Side-chain changes in a minibinder against a bacterial BON domain-containing protein

This site on a bacterial BON domain-containing protein posed the problem of recognizing a surface with little hydrophobic character. Its helix, strand and loop segments presented mostly charged and polar groups, whose hydrogen bonds to water a binder would have to replace wherever it covered them. All structures and outcomes described here were predicted by a model, and none was measured.

Target sequence: MADPADVEATKYLRREFNRRQIDVTQADLRVMHHVAYIRGSLKAYKGGPPDLRKECENIAGYLKQTGRVKDVVIDCSFRA

Starting binder, 77 residues: SREEVEEYARRLARQGDPDAFRNFLNQVEDEAEKPGFSRRSLRVLRRIARALYRDYRDDPEFMRARRRARRLIRRLS

Structure prediction before any mutation:
Amino acid sequence: MADPADVEATKYLRREFNRRQIDVTQADLRVMHHVAYIRGSLKAYKGGPPDLRKECENIAGYLKQTGRVKDVVIDCSFRA
Amino acid sequence: SREEVEEYARRLARQGDPDAFRNFLNQVEDEAEKPGFSRRSLRVLRRIARALYRDYRDDPEFMRARRRARRLIRRLS
């Protein structure tokens, strides 16, 4: 059974990437037990971050700093 | 492939986030201005327009995105 807090955090996680013009359509972004998992493939849209790996790390730091998640696991590929 | 296009469009639409559609539409417009524009994006765009009508026709923000998508399809076809 999916924890409602994890479901909400998962939506928040995806929206943070979309806000920064990152295509998450081929990625697997989810929060489970307060840990965010970033898997699959990420690609920046036009006008998106010039360094996608760096931006992904910035988002992870932001989510931890704001208390939205306890930790973040980054295990994804970054496409040009 | 047709199945890859359908999967991409479905996954994009299931996010339920207007920013995702806006970002994709902006990308297609940019690609269309460049030499060597791929028609794969046009196929995805057609599927997205259908998905927006099917799943979000009662939401004005998503319907604006659909109208923009349809105008772009006409221009690029």
């Amino acid at each position: 059974m999916a924890d409602p807090a994890d479901v909400e955090a998962t939506k928040y996680l995806r929206r943070e990437f979309n806000r920064r013009q990152i295509d998450v359509t081929q990625a697997d972004l989810r929060v489970m037990h307060h840990v965010a998992y970033i898997r699959g493939s990420l690609k920046a849209y036009k006008g998106g971050p010039p360094d996608l790996r760096k931006e992904c790390e910035n988002i992870a730091g932001y989510l931890k700093q704001t208390g939205r998640v306890k930790d973040v696991v980054i295990d994804c590929s970054f496409r040009a | 492939s047709r199945e890859e296009v359908e999967e991409y469009a479905r996954r994009l639409a299931r996010q339920g986030d207007p920013d995702a559609f806006r970002n994709f539409l902006n990308q297609v417009e940019d690609e269309a201005e460049k030499p060597g524009f791929s028609r794969r994006s046009l196929r995805v765009l057609r599927r997205i327009a259908r998905a927006l009508y099917r799943d979000y026709r009662d939401d004005p923000e998503f319907m604006r995105a659909r109208r923009r998508a349809r105008r772009l399809i006409r221009r690029l076809s």

At the start, the binder's first helix set Tyr8, Arg11 and Gln15 around target Thr25. Binder Gln15, loop residue Asp17 and second-helix Asn23 hydrogen-bonded to target Asn18, while binder Gln27 and Asp30 met target Tyr45 and Lys46, respectively. Each mutant was made from, and compared with, the best design up to that point, called the template.

1. For the binder carrying R2P and L12F, predicted association was strongly favored over the starting template. In the first helix, Leu12 had only grazed target Thr25 and Tyr45, whereas Phe12 rested against Thr25. Binder Gln15 traded side-chain hydrogen bonds with target Asn18 and Thr25 for one with target Arg14, and its backbone engaged Asn18. The larger ring may have seated the helix better, although Pro2, which had no lasting contact, could also have contributed. Both changes were carried forward.

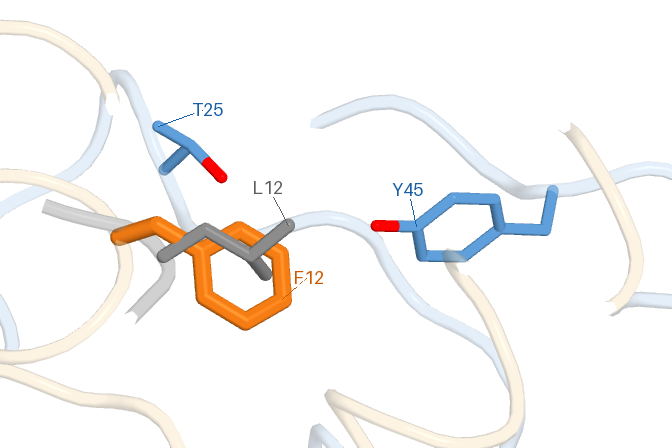
L12F beside target Thr25 and Tyr45, with the old side chain gray, the new one orange and target residues blue. In every panel, a dashed line is a polar contact in that particular model; the text goes by what most predictions agree on, which may be fewer bonds.

2. The D17N and F24Y mutant's affinity was estimated to be far lower than the template's. Binder Asp17 had hydrogen-bonded to target Asn18, and second-helix Phe24 had brushed target Tyr45. The mutant could not be placed reliably, but removing a negative charge near an arginine-rich target helix was one plausible cost.

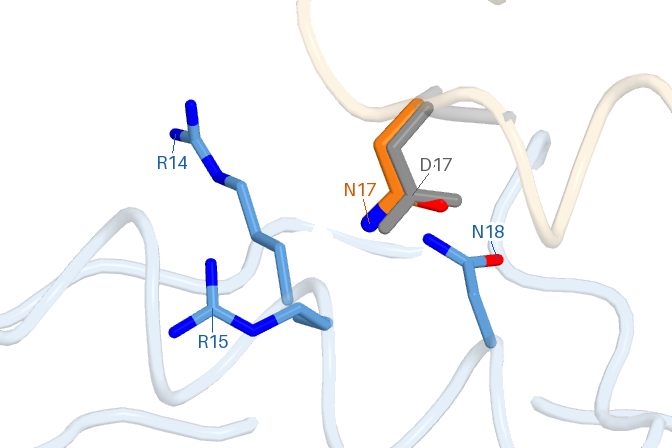
D17N with target Arg14, Arg15 and Asn18.

3. R11L with A20Y was predicted to destabilize the complex greatly. Binder Arg11 had lain against target Thr25, and Ala20, in the second helix, against target Asn18. No dependable arrangement emerged, though a tyrosine ring may have been too large for space that had held a methyl group.

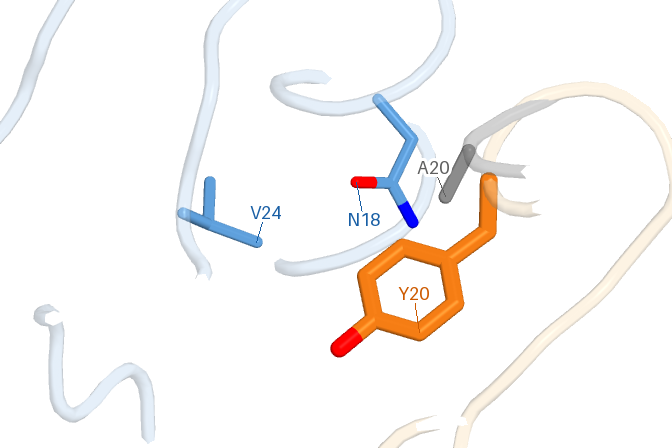
A20Y with target Asn18 and Val24.

4. With R11F and D17Y, modelled association was strongly disfavored relative to the template. Aromatic rings replaced the charged binder side chains that had met target Thr25 and Asn18. Their new contacts were uncertain, but rigid, bulky groups may have suited these small polar partners poorly.

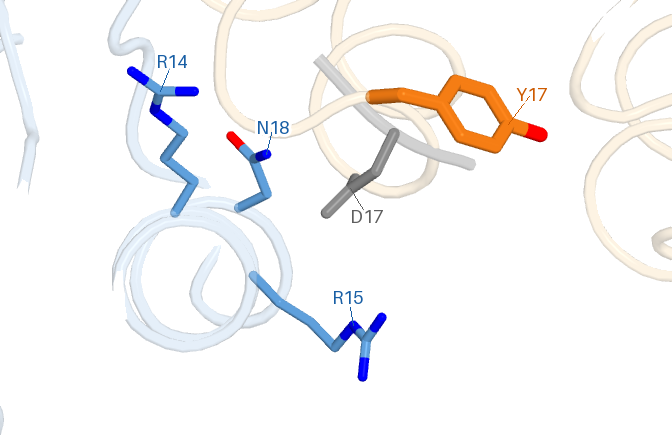
D17Y, laid onto the template's pose, with target Arg14, Arg15 and Asn18.

5. The estimated affinity of the Q15D and N23F mutant fell far below the template's. Binder Gln15 had hydrogen-bonded to target Arg14 and to the backbone of target Val24, Ala27 and Leu29. The shorter Asp15 formed a salt bridge with that arginine but lost those backbone bonds. Binder Phe23 lay against target Arg19, Gln21 and Tyr45, without asparagine's bond to the Asn18 backbone. An ion pair and a larger surface apparently did not compensate for the lost amides.

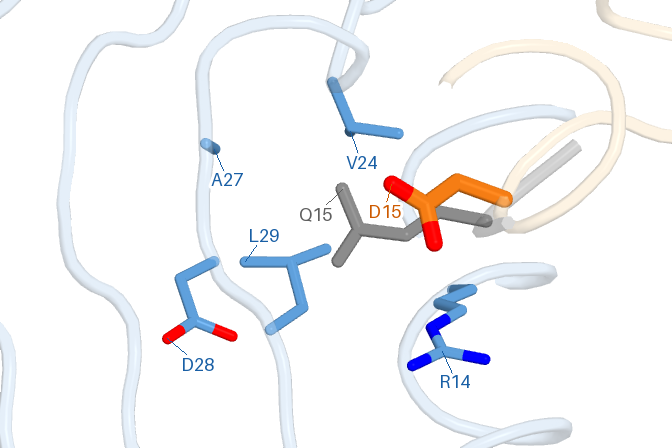
Q15D with target Arg14, Val24, Ala27, Asp28 and Leu29.

6. D17M with A20T greatly destabilized the modelled complex. Both original binder residues had touched target Asn18, and the mutant's position was unresolved. Methionine probably could not replace aspartate's hydrogen bond, while branched threonine may have crowded the same asparagine.

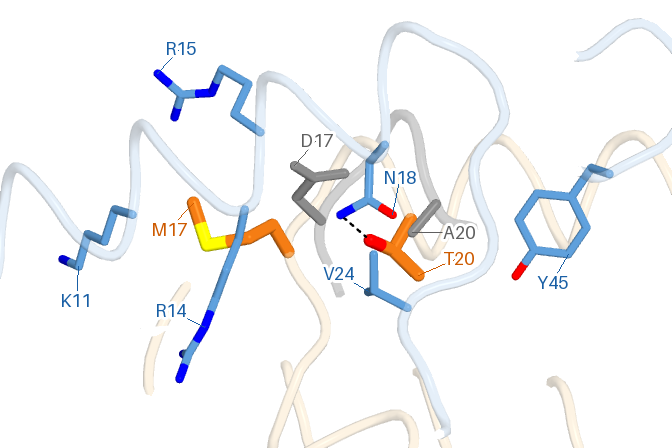
D17M and A20T with target residues including Arg14, Arg15, Asn18 and Val24.

7. For the binder carrying R11A and N23L, computed association was much less favorable than for the template. Binder Ala11 still touched target Thr25. Leu23 lay along target Arg19, Arg20 and Gln21, giving up the Asn18 backbone bond and the Tyr45 contact, and binder Gln15 lost its bond to target Arg14. Nonpolar contact again seemed a poor exchange for hydrogen bonding.

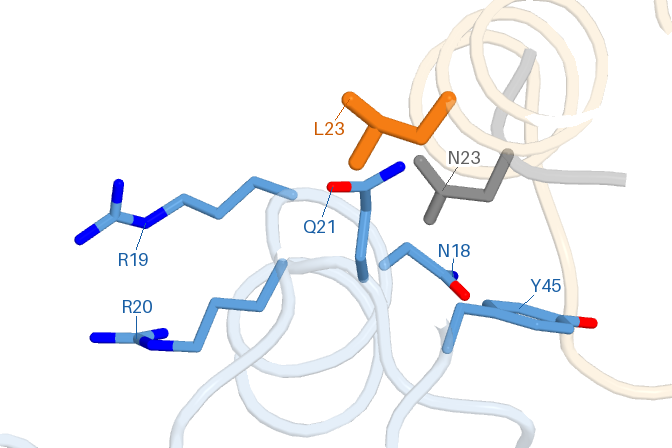
N23L with target Asn18, Arg19, Arg20, Gln21 and Tyr45.

8. The G16A and Q27A mutant's affinity was estimated to be far below the template's. Second-helix Ala27 preserved the contact with target Tyr45, but loop residue Ala16 lost glycine's faint touch on target Asn18, and binder Gln15 no longer hydrogen-bonded to target Arg14. Glycine permits backbone angles unfavorable to other residues, so replacing it may have distorted the turn.

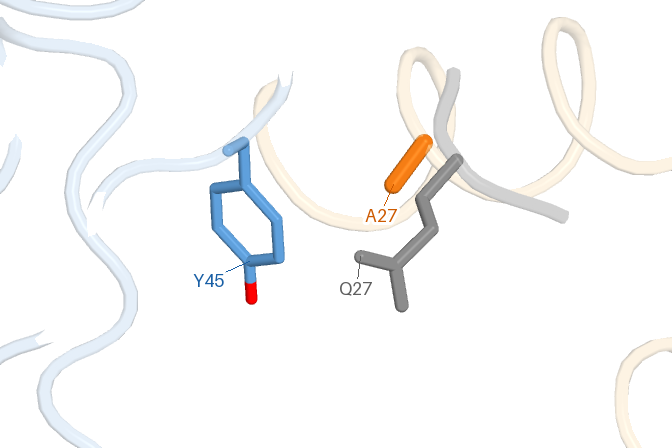
Q27A with target Tyr45.

9. Q15E with D19E was computed to weaken the complex severely. Binder Asp19, in the second helix, had rested on target Asn18 and Arg19, and no trustworthy geometry was obtained for the mutant. Glutamate matches glutamine's length but lacks its hydrogen-bond donor, which position 15 may have needed for the target backbone.

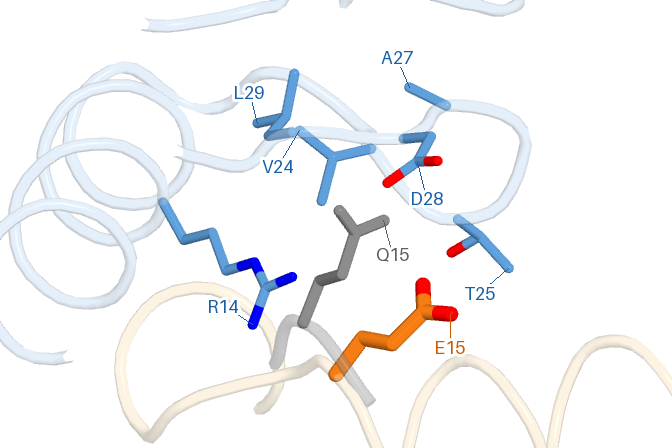
Q15E, laid onto the template's pose, with target residues including Arg14, Val24, Ala27 and Leu29.

10. With A20I and Q27D, predicted association was heavily disfavored relative to the template. Binder Ala20 and Gln27 had touched target Asn18 and Tyr45, respectively, but their replacements could not be located with confidence. Crowding at position 20 would fit the tyrosine and threonine mutants too, although each carried a second change.

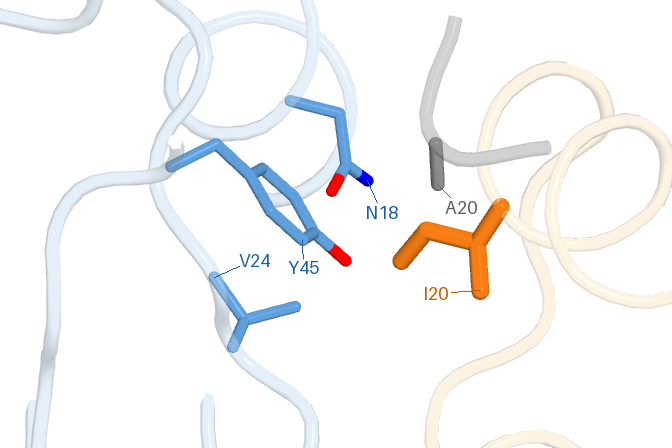
A20I with target Asn18, Val24 and Tyr45.

11. The R11F and F12K mutant had a much lower estimated affinity than the template. Both first-helix positions had leaned on target Thr25, and no reliable binding mode was found. Lysine may have brought a charge, costly to strip of water, into space better filled by a ring.

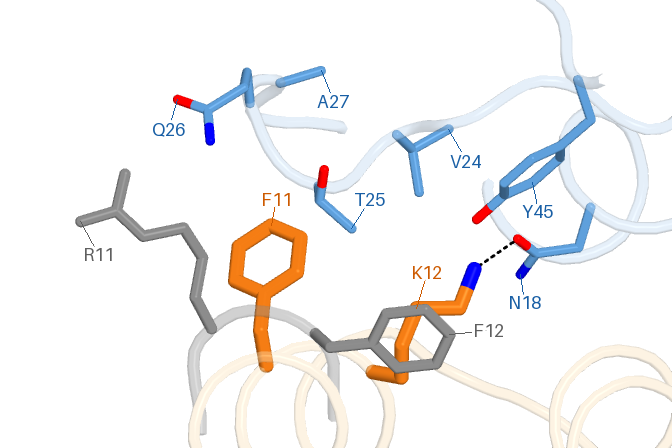
R11F and F12K with target residues including Val24, Thr25, Gln26 and Tyr45.

12. R10K with V44I was predicted to stabilize the complex. Neither binder position, in the first and third helices respectively, had a persistent target contact before or after, so contacts did not explain the gain. These conservative changes, one retaining a positive charge and the other adding a carbon, may have acted through the binder's own fold. Both entered the template.

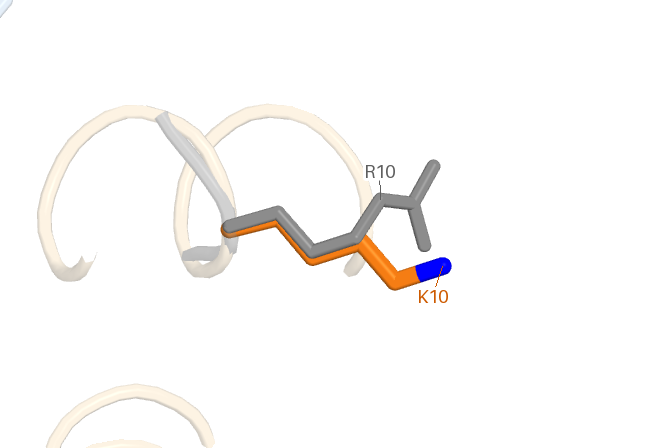
R10K, with no target residue close enough to be drawn.

13. For the binder carrying Q15F and G16S, modelled association was strongly disfavored relative to the new template. Binder Phe15 still lay against target Arg14 but kept none of glutamine's hydrogen bonds, and Ser16 made no lasting contact. Binder Arg14 also lost a salt bridge with target Asp28. Like the acids before it, the ring offered no donor to the target backbone, a likely part of the cost.

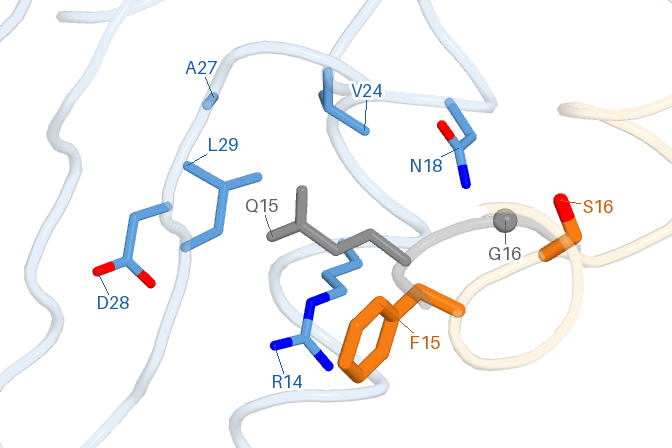
Q15F and G16S with target residues including Arg14, Asn18, Val24 and Asp28.

14. The G16N and F24V mutant's affinity was estimated to be far weaker than the template's. Light contacts from binder Gly16 to target Asn18 and from binder Phe24 to target Tyr45 disappeared, as did the salt bridge to target Asp28. An altered turn or looser packing around the smaller valine may have shifted the helices.

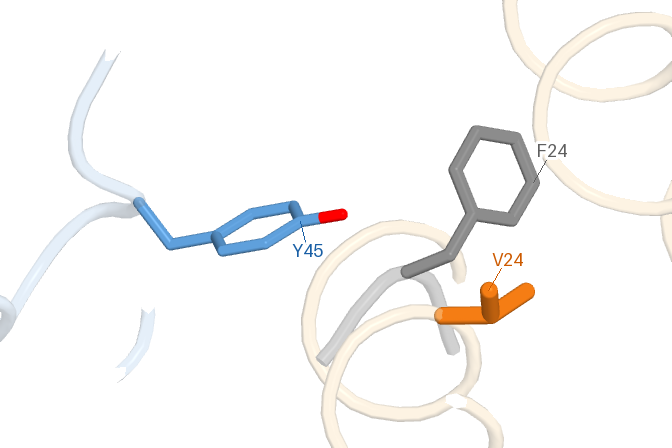
F24V with target Tyr45.

15. N23V with D30M greatly destabilized the predicted complex. Binder Val23 touched target Arg20, Gln21 and Tyr45 but, like phenylalanine and leucine, lacked the bond to the Asn18 backbone. Farther along the second helix, Met30 settled against target Lys46, which Asp30 had only skimmed in the template. The added nonpolar contact apparently did not offset the polar losses, which included the bridge to target Asp28.

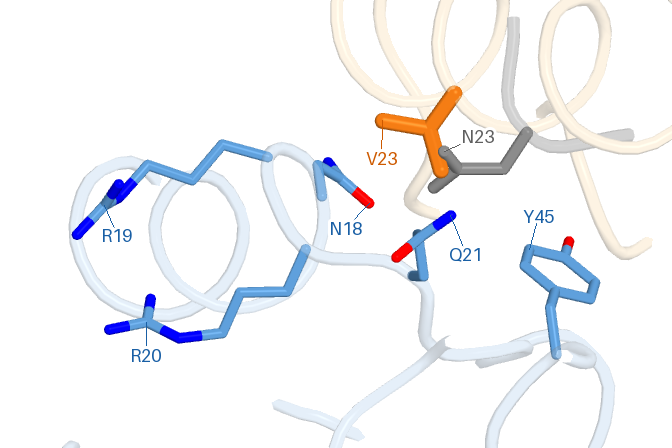
N23V with target Asn18, Arg19, Arg20, Gln21 and Tyr45.

16. With R14E and D19E, computed association was far less favorable than for the template. Binder Arg14, in the first helix, had paired with target Asp28 despite the nearby positive charges of target Arg14 and Arg30. Glu14 surrendered that pair and scarcely reached either arginine, while binder Glu19 kept contact with target Arg19 but left Asn18. The specific ion pair may have mattered more than the surrounding charge.

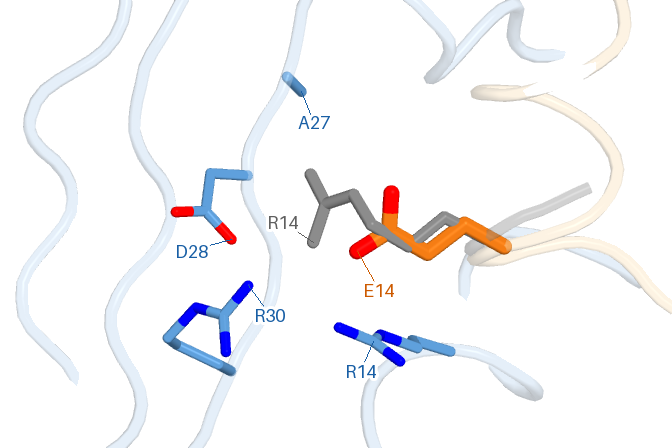
Binder change R14E with target Arg14, Ala27, Asp28 and Arg30.

The best design was mutant 12, which carried R2P, R10K, L12F and V44I. Its predicted binding was far better than that of the start, and its interface was modelled with confidence.

Final sequence: SPEEVEEYAKRFARQGDPDAFRNFLNQVEDEAEKPGFSRRSLRILRRIARALYRDYRDDPEFMRARRRARRLIRRLS

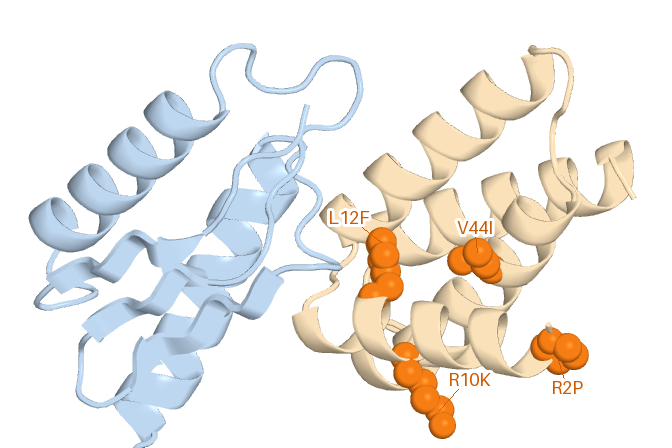
The whole final complex, with the target pale blue, the binder pale orange and side chains that differ from the start as orange spheres.

Because changes came in pairs, preferences at single positions remained inferences. The predictions favored a binder with amides able to bond to the target backbone: Gln15 for target Val24, Ala27 and Leu29, and Asn23 for target Asn18. Around that asparagine they favored the binder's flexible Gly16, short acidic Asp17 and Asp19, and small Ala20. Binder Tyr8, Arg11 and Phe12 supplied rings and a long side chain to cover target Thr25, binder Arg14 supplied a positive partner for target Asp28, and binder Gln27 met target Tyr45. The predictions argued against acids or a ring at binder position 15, hydrophobic residues at 11 or 23, added bulk at 16 or 20, loss of the acid at 17 and charge reversal at 14.